An exposed protein strand poses an awkward chemical problem: its backbone needs hydrogen-bond partners, while the side chains beside it may be greasy or charged. The site considered here, on a DUF1566 domain-containing protein from Vibrio, mixed strands and loops in just this way. The binder was an antibody Fv. Every structure and outcome below was computed, and none was measured.

Target: TATITVTPTGLLSGVTTGSTILTAKKDGITSNTVDVNVNMCSSLAGVCIDILYAGYDTVYANSPSKAFLDSIGGSAASGISNENDTHGPTGQFYTYTWDEANAVCDTYNTHSVGGLTNWRLATAAEMQSVFNTFGNMFTAHGWPTLYGYWTTTPNSDRYYTVRLYDGYAQSYTPNNTSYVSCISK

Starting binder: VH: QVQLQQSGAEVKKPGESLKISCKGSGYSFTKLWIGWVRQMPGKGLEWMGIIRLGDSDTRYSPSFQGQVTISADKSISTAYMQWSSLKASDTAMYYCARQMLFKRIRVPLGVPVYFGIWGQGTMVTVSS VL: DIQMTQSPSTLSASVGDRVTITCRASQSISNYLAWYQQKPGKAPKLLIYQASNLQSGVPSRFSGSESGTEFTLTISSLQPDDFATYYCQQGYSNPLTFGQGTKLEIK

This is the structural model for those sequences.
Amino acid sequence: TATITVTPTGLLSGVTTGSTILTAKKDGITSNTVDVNVNMCSSLAGVCIDILYAGYDTVYANSPSKAFLDSIGGSAASGISNENDTHGPTGQFYTYTWDEANAVCDTYNTHSVGGLTNWRLATAAEMQSVFNTFGNMFTAHGWPTLYGYWTTTPNSDRYYTVRLYDGYAQSYTPNNTSYVSCISK
Amino acid sequence: QVQLQQSGAEVKKPGESLKISCKGSGYSFTKLWIGWVRQMPGKGLEWMGIIRLGDSDTRYSPSFQGQVTISADKSISTAYMQWSSLKASDTAMYYCARQMLFKRIRVPLGVPVYFGIWGQGTMVTVSS
Amino acid sequence: DIQMTQSPSTLSASVGDRVTITCRASQSISNYLAWYQQKPGKAPKLLIYQASNLQSGVPSRFSGSESGTEFTLTISSLQPDDFATYYCQQGYSNPLTFGQGTKLEIK
Repeated sequence: TATITVTPTGLLSGVTTGSTILTAKKDGITSNTVDVNVNMCSSLAGVCIDILYAGYDTVYANSPSKAFLDSIGGSAASGISNENDTHGPTGQFYTYTWDEANAVCDTYNTHSVGGLTNWRLATAAEMQSVFNTFGNMFTAHGWPTLYGYWTTTPNSDRYYTVRLYDGYAQSYTPNNTSYVSCISK
Repeated sequence: QVQLQQSGAEVKKPGESLKISCKGSGYSFTKLWIGWVRQMPGKGLEWMGIIRLGDSDTRYSPSFQGQVTISADKSISTAYMQWSSLKASDTAMYYCARQMLFKRIRVPLGVPVYFGIWGQGTMVTVSS
Repeated sequence: DIQMTQSPSTLSASVGDRVTITCRASQSISNYLAWYQQKPGKAPKLLIYQASNLQSGVPSRFSGSESGTEFTLTISSLQPDDFATYYCQQGYSNPLTFGQGTKLEIK
């Protein structure tokens, strides 16, 4: 199938060729299931959100651009990042304290983003699974990666972020600002 | 391969109850919608409602709200449609269909609902 | 509610003809439009999604296009297997709605 590599933490089995792993995981789903990649908008820096399935019934969304979040009425954000086509698509992305990141996911629930209403902040393991599955999320899917992505996984009075450029996990105090990927499980 | 298998044809009298089923085989995506579509003899397709298998979130067409009950049992990957009291005007072919899966889609807000996989249909005949 | 109006209701054509079926939405639906083919006694089959994208396994003689709220299904060279009823459907908002159908008959 596609060029996607499967990871051990959120997904199954040892890695073979990327197509082999994905096929082996889809028991009984072959001929009438359509795996389709569709772009109804061109850049995730615009009014645009990526709805991405990663394994069994797990859905991720990128950190929202300023334009996208404003288009659904906004949510509190303490910072702005200017991506410049090095670590993300050119444009503005809000950055969030830890509390603000959780509130983004609540805002998604209110507006049924992607037709889903059970969005939440991911754990560090869940965010690392995104990187392990797809690699650098800017090159793979056009996500902003200049900042790490907040998680719910605590480290004392801090929470882990996962940098989706290279998979690196680091913890910060909750008043720092970073990106958010809301997950639906 | 993913298929939707519907229960067999039914011949009923007015006033009787009926529950028909739509069972998915193969991998079941709990975030996708299963829709029900009515086709009266010689007529077009009418959307009746949808249910999301994973949490039973159910949405009805205003034309069918209160006239049928759509439900699901995710443990056996089955959706149901149920009438408490059939009428002769309920005579029709009833299809179930599953939302097309988009493995990755960029949207300005919501994901479209199209029906990529269809059951074979259940003919329901209600006559005295 | 979004109404989908198809035309014509019936279309007679010969093998080899180029045929065009139209569907108009009562309001903007972006490109959230699907086309289905249905043969007598059979379930509908998805042909086109997002107004112009062919479903896997659908012959290339089928195509879809859009202009504003008007959507067009074209069969470039009609084949015997193409005589069927065609429906459009908006996937934009609930309640989901179908057009009334276009029956394509042998001339």

Numbering runs sequentially along each chain and follows no antibody scheme. At the start, heavy CDR-H3 paired its backbone with target V36, V38 and M40 on one side and I49, I51 and Y53 on the other. Each candidate was built from, and compared with, the best design so far, called the parent.

## Candidate 1

Under heavy T30S + L32I + L109W, the predicted interface became much weaker. No reliable pose emerged. In the parent, heavy T30 had hydrogen-bonded to target D57, heavy L32 had grazed target Y53, and heavy L109 had rested on target V113. Tryptophan may have been too bulky there, but the swaps could not be separated.

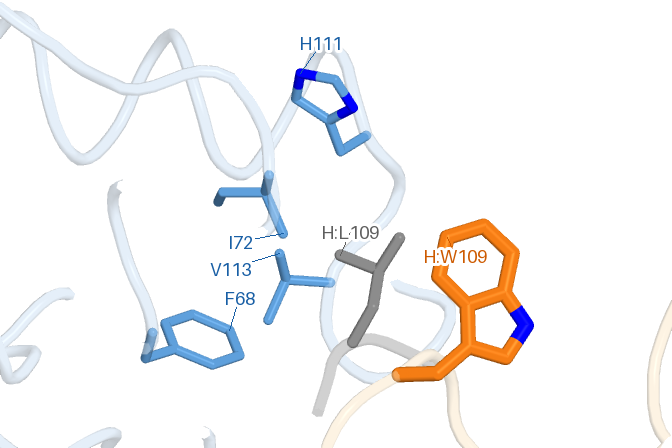
Heavy L109W beside target F68, I72, H111 and V113, with the old side chain gray, the new one orange and target residues blue. Dashes in these pictures mark polar contacts in a single prediction; only those that persist from model to model count as bonds in the text.

## Candidate 2

With heavy K103H, the binder was predicted to grip the target far worse. Histidine kept this CDR-H3 position's contacts with target D35 and Y53 and added a backbone bond to target V36, while heavy L109 lost touch with target V113. Those modest changes did not explain so large a drop.

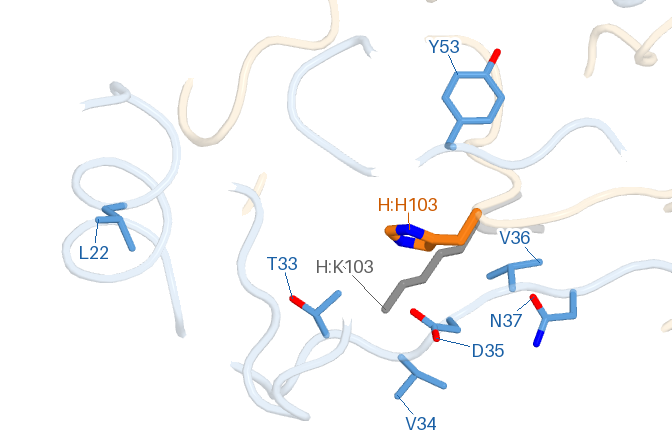
Heavy K103H near target V34, D35, V36 and Y53.

## Candidate 3

Predicted binding with heavy K103P + light Y49F improved, and this became the parent. Proline kept the backbone bond to target Y53 and traded contact with target D35 for the hydrophobic L22. Light framework position 49 moved from target V36 to V34. Proline restricts the backbone and may have steadied the loop, though neither swap was tested alone.

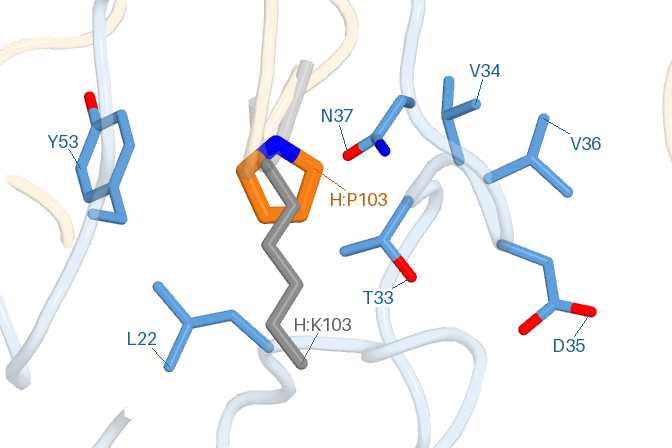
Heavy K103P near target L22, V34, D35 and Y53.

## Candidate 4

Heavy G26T + I105T was classed as strongly affinity-reducing in the prediction. Heavy position 26 made no lasting contact either way. In CDR-H3, heavy I105 had lain against target V38 and M40; threonine kept V38 but lost M40, and the pose shifted. A smaller, polar side chain plausibly covered this greasy patch less well.

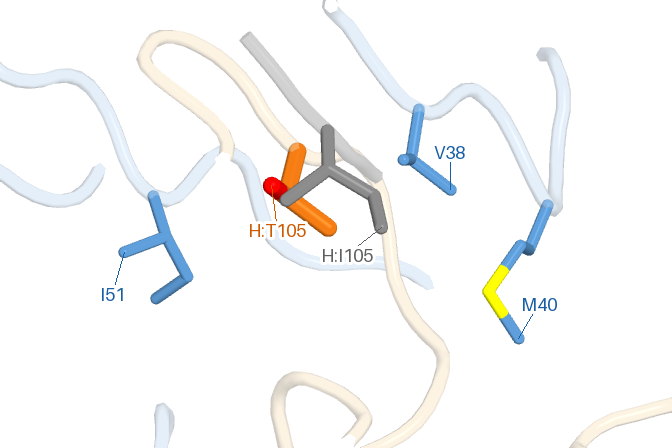
Heavy I105T beside target V38, M40 and I51.

## Candidate 5

When heavy L32R + R52E + G116P was applied, predicted binding went down sharply. No dependable pose remained to inspect. Heavy R52, in CDR-H2, had hydrogen-bonded to the backbone of target G115, and glutamate cannot stand in for arginine as a donor. The other swaps put charge and rigidity at positions that had only brushed the target, so any could have contributed.

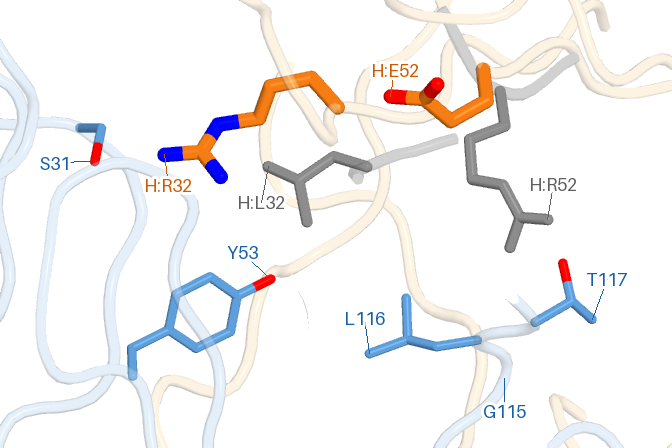
Heavy R52E and L32R, laid onto the parent's pose, near target S31, Y53 and G115.

## Candidate 6

The modelled complex bearing heavy P108I + G116A was likely looser than the parent's. Heavy P108, in CDR-H3, had lightly touched target M40, C41, V47, C48 and F68; isoleucine slipped away from M40 and C48. Heavy position 116 still just grazed target N32. The pose shifted, perhaps because the proline had helped shape the loop.

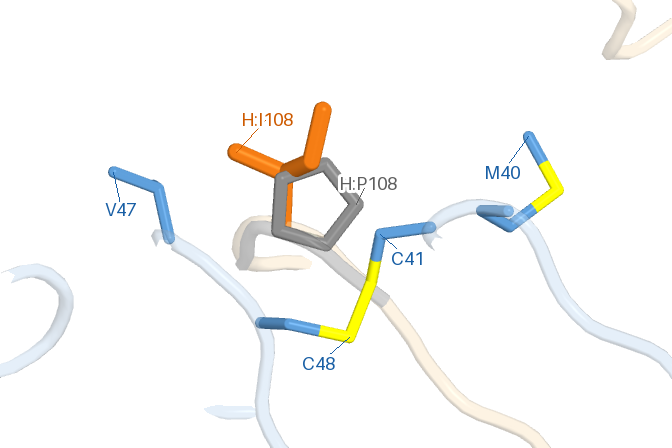
Heavy P108I near target M40, C41, V47 and C48.

## Candidate 7

Under heavy P103E + R104L + G116R, the computed interface weakened greatly. Heavy E103 lost proline's contact with target L22. Heavy L104 still lay against target L52 and H141 but could not keep arginine's hydrogen bond to target N37, and heavy R116 found no steady partner. Removing a cation and adding an anion near target D50 may have been costly. The pose also moved.

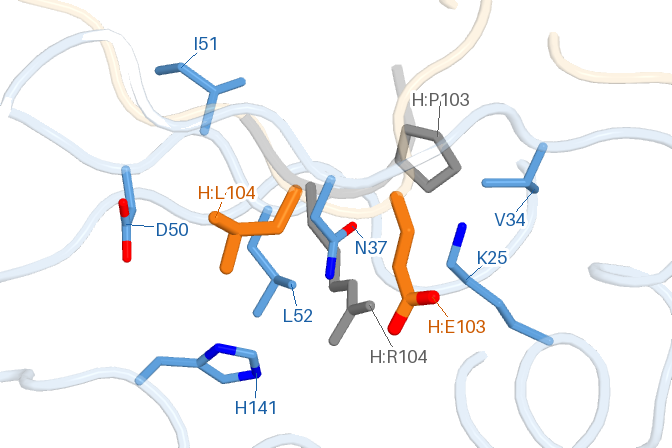
Heavy R104L and P103E near target N37, D50, L52 and H141.

## Candidate 8

With heavy G54F + P108I, the modelled grip was worse. Phenylalanine gave this CDR-H2 position a contact with target N118 that glycine had lacked. However, heavy I108 again withdrew from target M40 and C48, and in the shifted pose heavy K31 left target V59. The added aromatic contact apparently did not compensate.

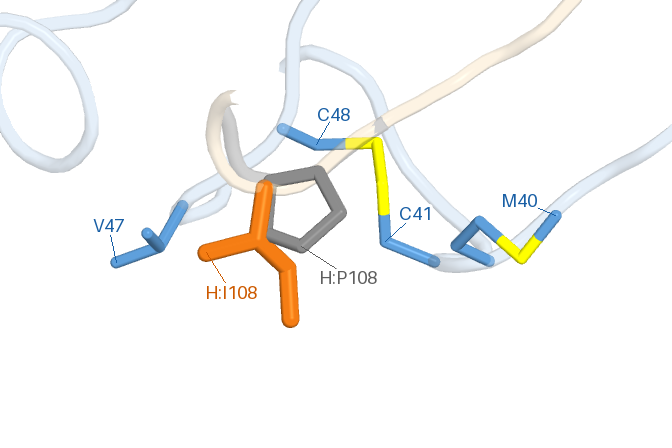
Heavy P108I with target M40, C41, V47 and C48.

## Candidate 9

Predicted binding with heavy Y27I + P103E + G116D worsened greatly. The pose changed, and heavy E103 gave up target L22 and Y53 to pair with V38 and I51. That left its carboxylate close to target D50, where repulsion was a likely penalty. Heavy I27 only skimmed target S31 and N32, having left Y56, and heavy D116 made no steady contact.

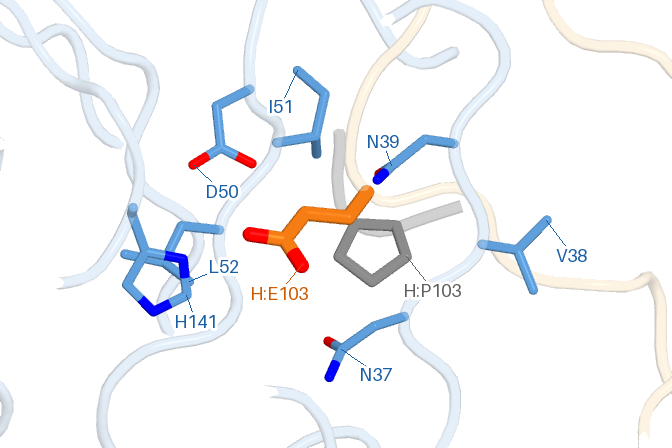
Heavy P103E, with the parent laid onto the new pose, near target V38, D50, I51 and H141.

## Candidate 10

Heavy T30P + L101F + light F49Y was predicted to be affinity-enhancing and became the parent. In CDR-H1, heavy P30 gave up threonine's hydrogen bonds to target D57 and lay against both Y56 and D57. Heavy F101 kept target Y53 but lost leucine's contacts with target N32, T33 and V34. The restored light Y49 stayed on target V34. Ring packing in the shifted pose may have outweighed the lost bonds, though no single swap could be credited.

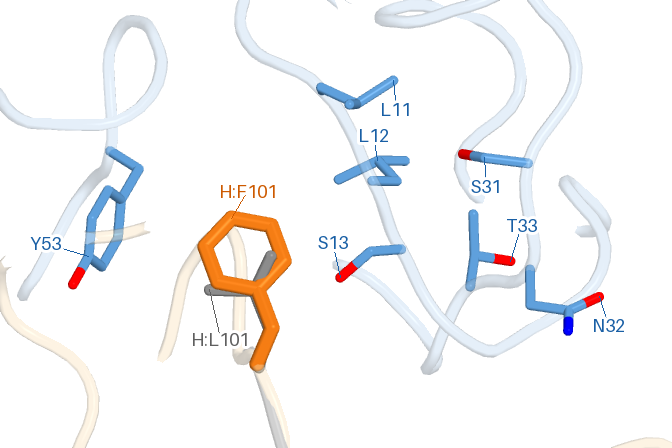
Heavy L101F near target S31, N32, T33 and Y53.

## Candidate 11

When heavy G54F + P108I was applied to this new parent, predicted binding went down. Heavy F54 again reached target N118, while heavy I108 stayed loosely near target M40 but left C48. The pose held this time, suggesting that this pair's cost did not depend on displacing the binder.

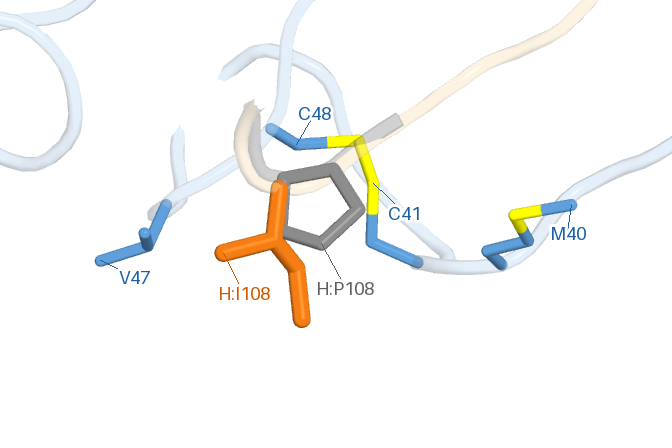
Heavy P108I among target M40, C41, V47 and C48.

## Candidate 12

The computed complex bearing heavy R104M was likely much looser than the parent's. Arginine had formed a salt bridge with target D50 and hydrogen bonds to target N37 and the H141 backbone. Methionine kept the backbone pairing with target V38 and lay against L52 and H141, but lost those polar side-chain links. This lone swap implied that a long side chain was insufficient without arginine's charged, hydrogen-donating tip.

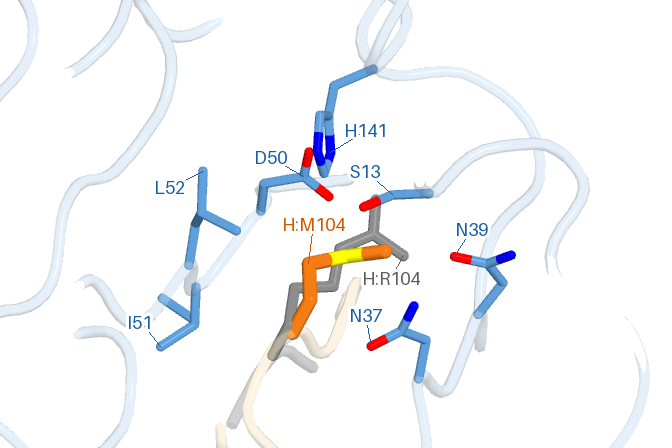
Heavy R104M near target N37, D50, L52 and H141.

## Candidate 13

Under heavy Y27L + F29Y + light Y32F, the predicted interface became neither stronger nor weaker, so the parent stayed. Heavy L27 lost tyrosine's contact with target Y56, but heavy Y29 stayed on Y56 and light F32 on target M40. The rings seemed to matter more than the hydroxyls at those two positions.

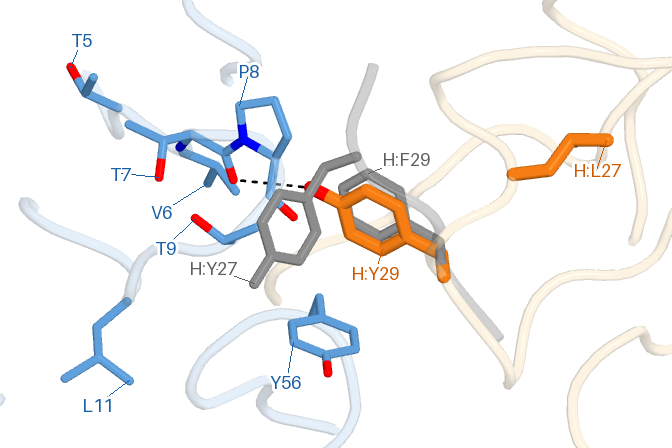
Heavy F29Y and Y27L near target P8, L11 and Y56.

## Candidate 14

With heavy P103W + P108I, the binder was expected to grip the target worse. Heavy W103 kept the backbone bond to target Y53 and spread across target A24, I29, T30 and D35. Heavy I108 pressed more closely on target C41 and V47. Added contact did not explain the decline; losing two prolines may have left CDR-H3 less well organized.

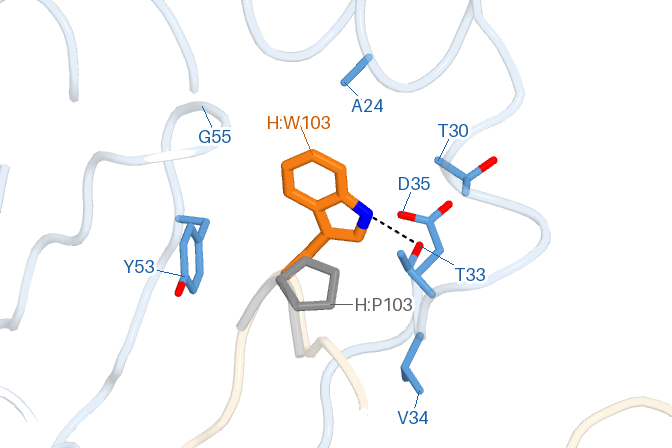
Heavy P103W near target A24, T30, D35 and Y53.

## Candidate 15

Predicted binding with heavy Y114F improved, making this the parent. Neither residue at this CDR-H3 position steadily touched the target. Elsewhere, heavy V107 and light N31 gained contact with target M40, and light Q50 hydrogen-bonded to the backbone of target N39. Removing the hydroxyl presumably acted indirectly, by changing how the binder's loops sat together.

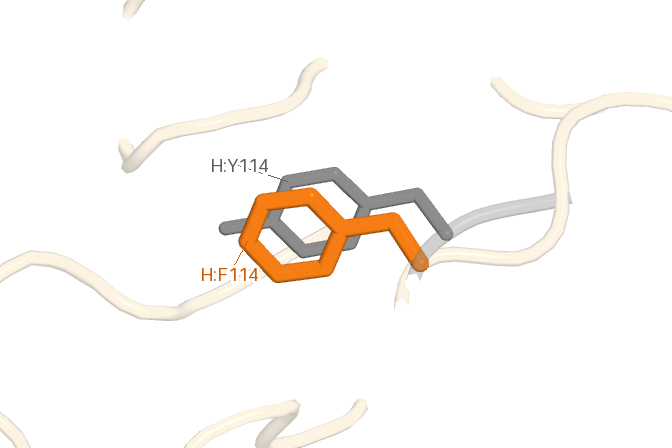
Heavy Y114F, with no target residue close enough to be drawn.

## Candidate 16

Heavy Y27W + F102W + L109F was predicted to be strongly affinity-reducing. Heavy W27 lost tyrosine's contact with target K26, while heavy W102 stayed on target V38. Heavy F109 lost leucine's packing on target V113 and its backbone bond to G114. The pose shifted, and heavy V107 and light N31 left target M40. The larger rings may simply not have fitted.

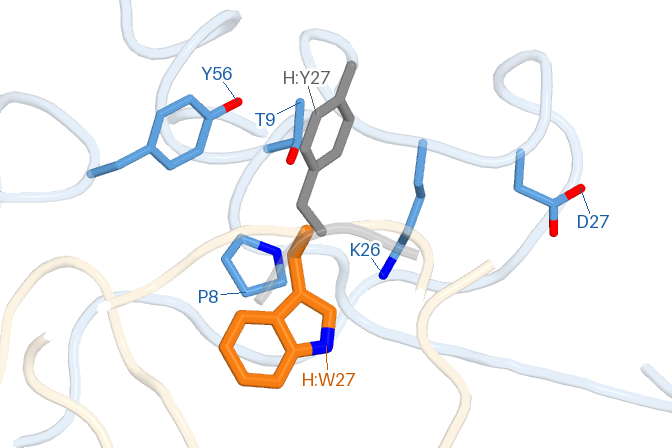
Heavy Y27W near target P8, K26, D27 and Y56.

## What the target wanted

The best design was candidate 15, carrying heavy T30P + L101F + K103P + Y114F, with light position 49 back at tyrosine. Its modelled interface was confident, and its predicted binding was far better than the starting binder's.

Final binder: VH: QVQLQQSGAEVKKPGESLKISCKGSGYSFPKLWIGWVRQMPGKGLEWMGIIRLGDSDTRYSPSFQGQVTISADKSISTAYMQWSSLKASDTAMYYCARQMFFPRIRVPLGVPVFFGIWGQGTMVTVSS VL: DIQMTQSPSTLSASVGDRVTITCRASQSISNYLAWYQQKPGKAPKLLIYQASNLQSGVPSRFSGSESGTEFTLTISSLQPDDFATYYCQQGYSNPLTFGQGTKLEIK

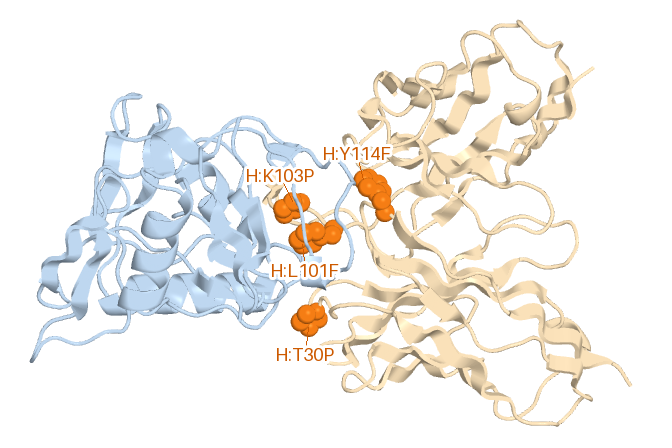
The whole final complex, with the target pale blue, the binder pale orange and side chains that differ from the start shown as orange spheres.

The predictions favored a CDR-H3 that paired its backbone with the target's strands and matched the side chains alongside. Heavy R104 had the clearest support, supplying charge and hydrogen-bond donors to target D50 and H141. Heavy R106 also bonded in that region, though it was never varied. Hydrophobic residues covered the rest: heavy F101 on target L22 and Y53, heavy F102 and I105 on V38, and heavy L109 on V113. Target M40 was surrounded by heavy I105, V107 and P112 and the light chain's loops. Outside CDR-H3, heavy P30 and K31 met the target's Y56 and D57 loop, and heavy R52 bonded to target G115.

The predictions also favored proline at heavy 103 and 108, and phenylalanine at heavy 114, away from the target. They argued against neutral replacements for heavy R104. More tentatively, since these swaps came only in combination, they disfavored an acid near target D50, a small polar residue at heavy 105, isoleucine at heavy 108 and aromatic bulk at heavy 109.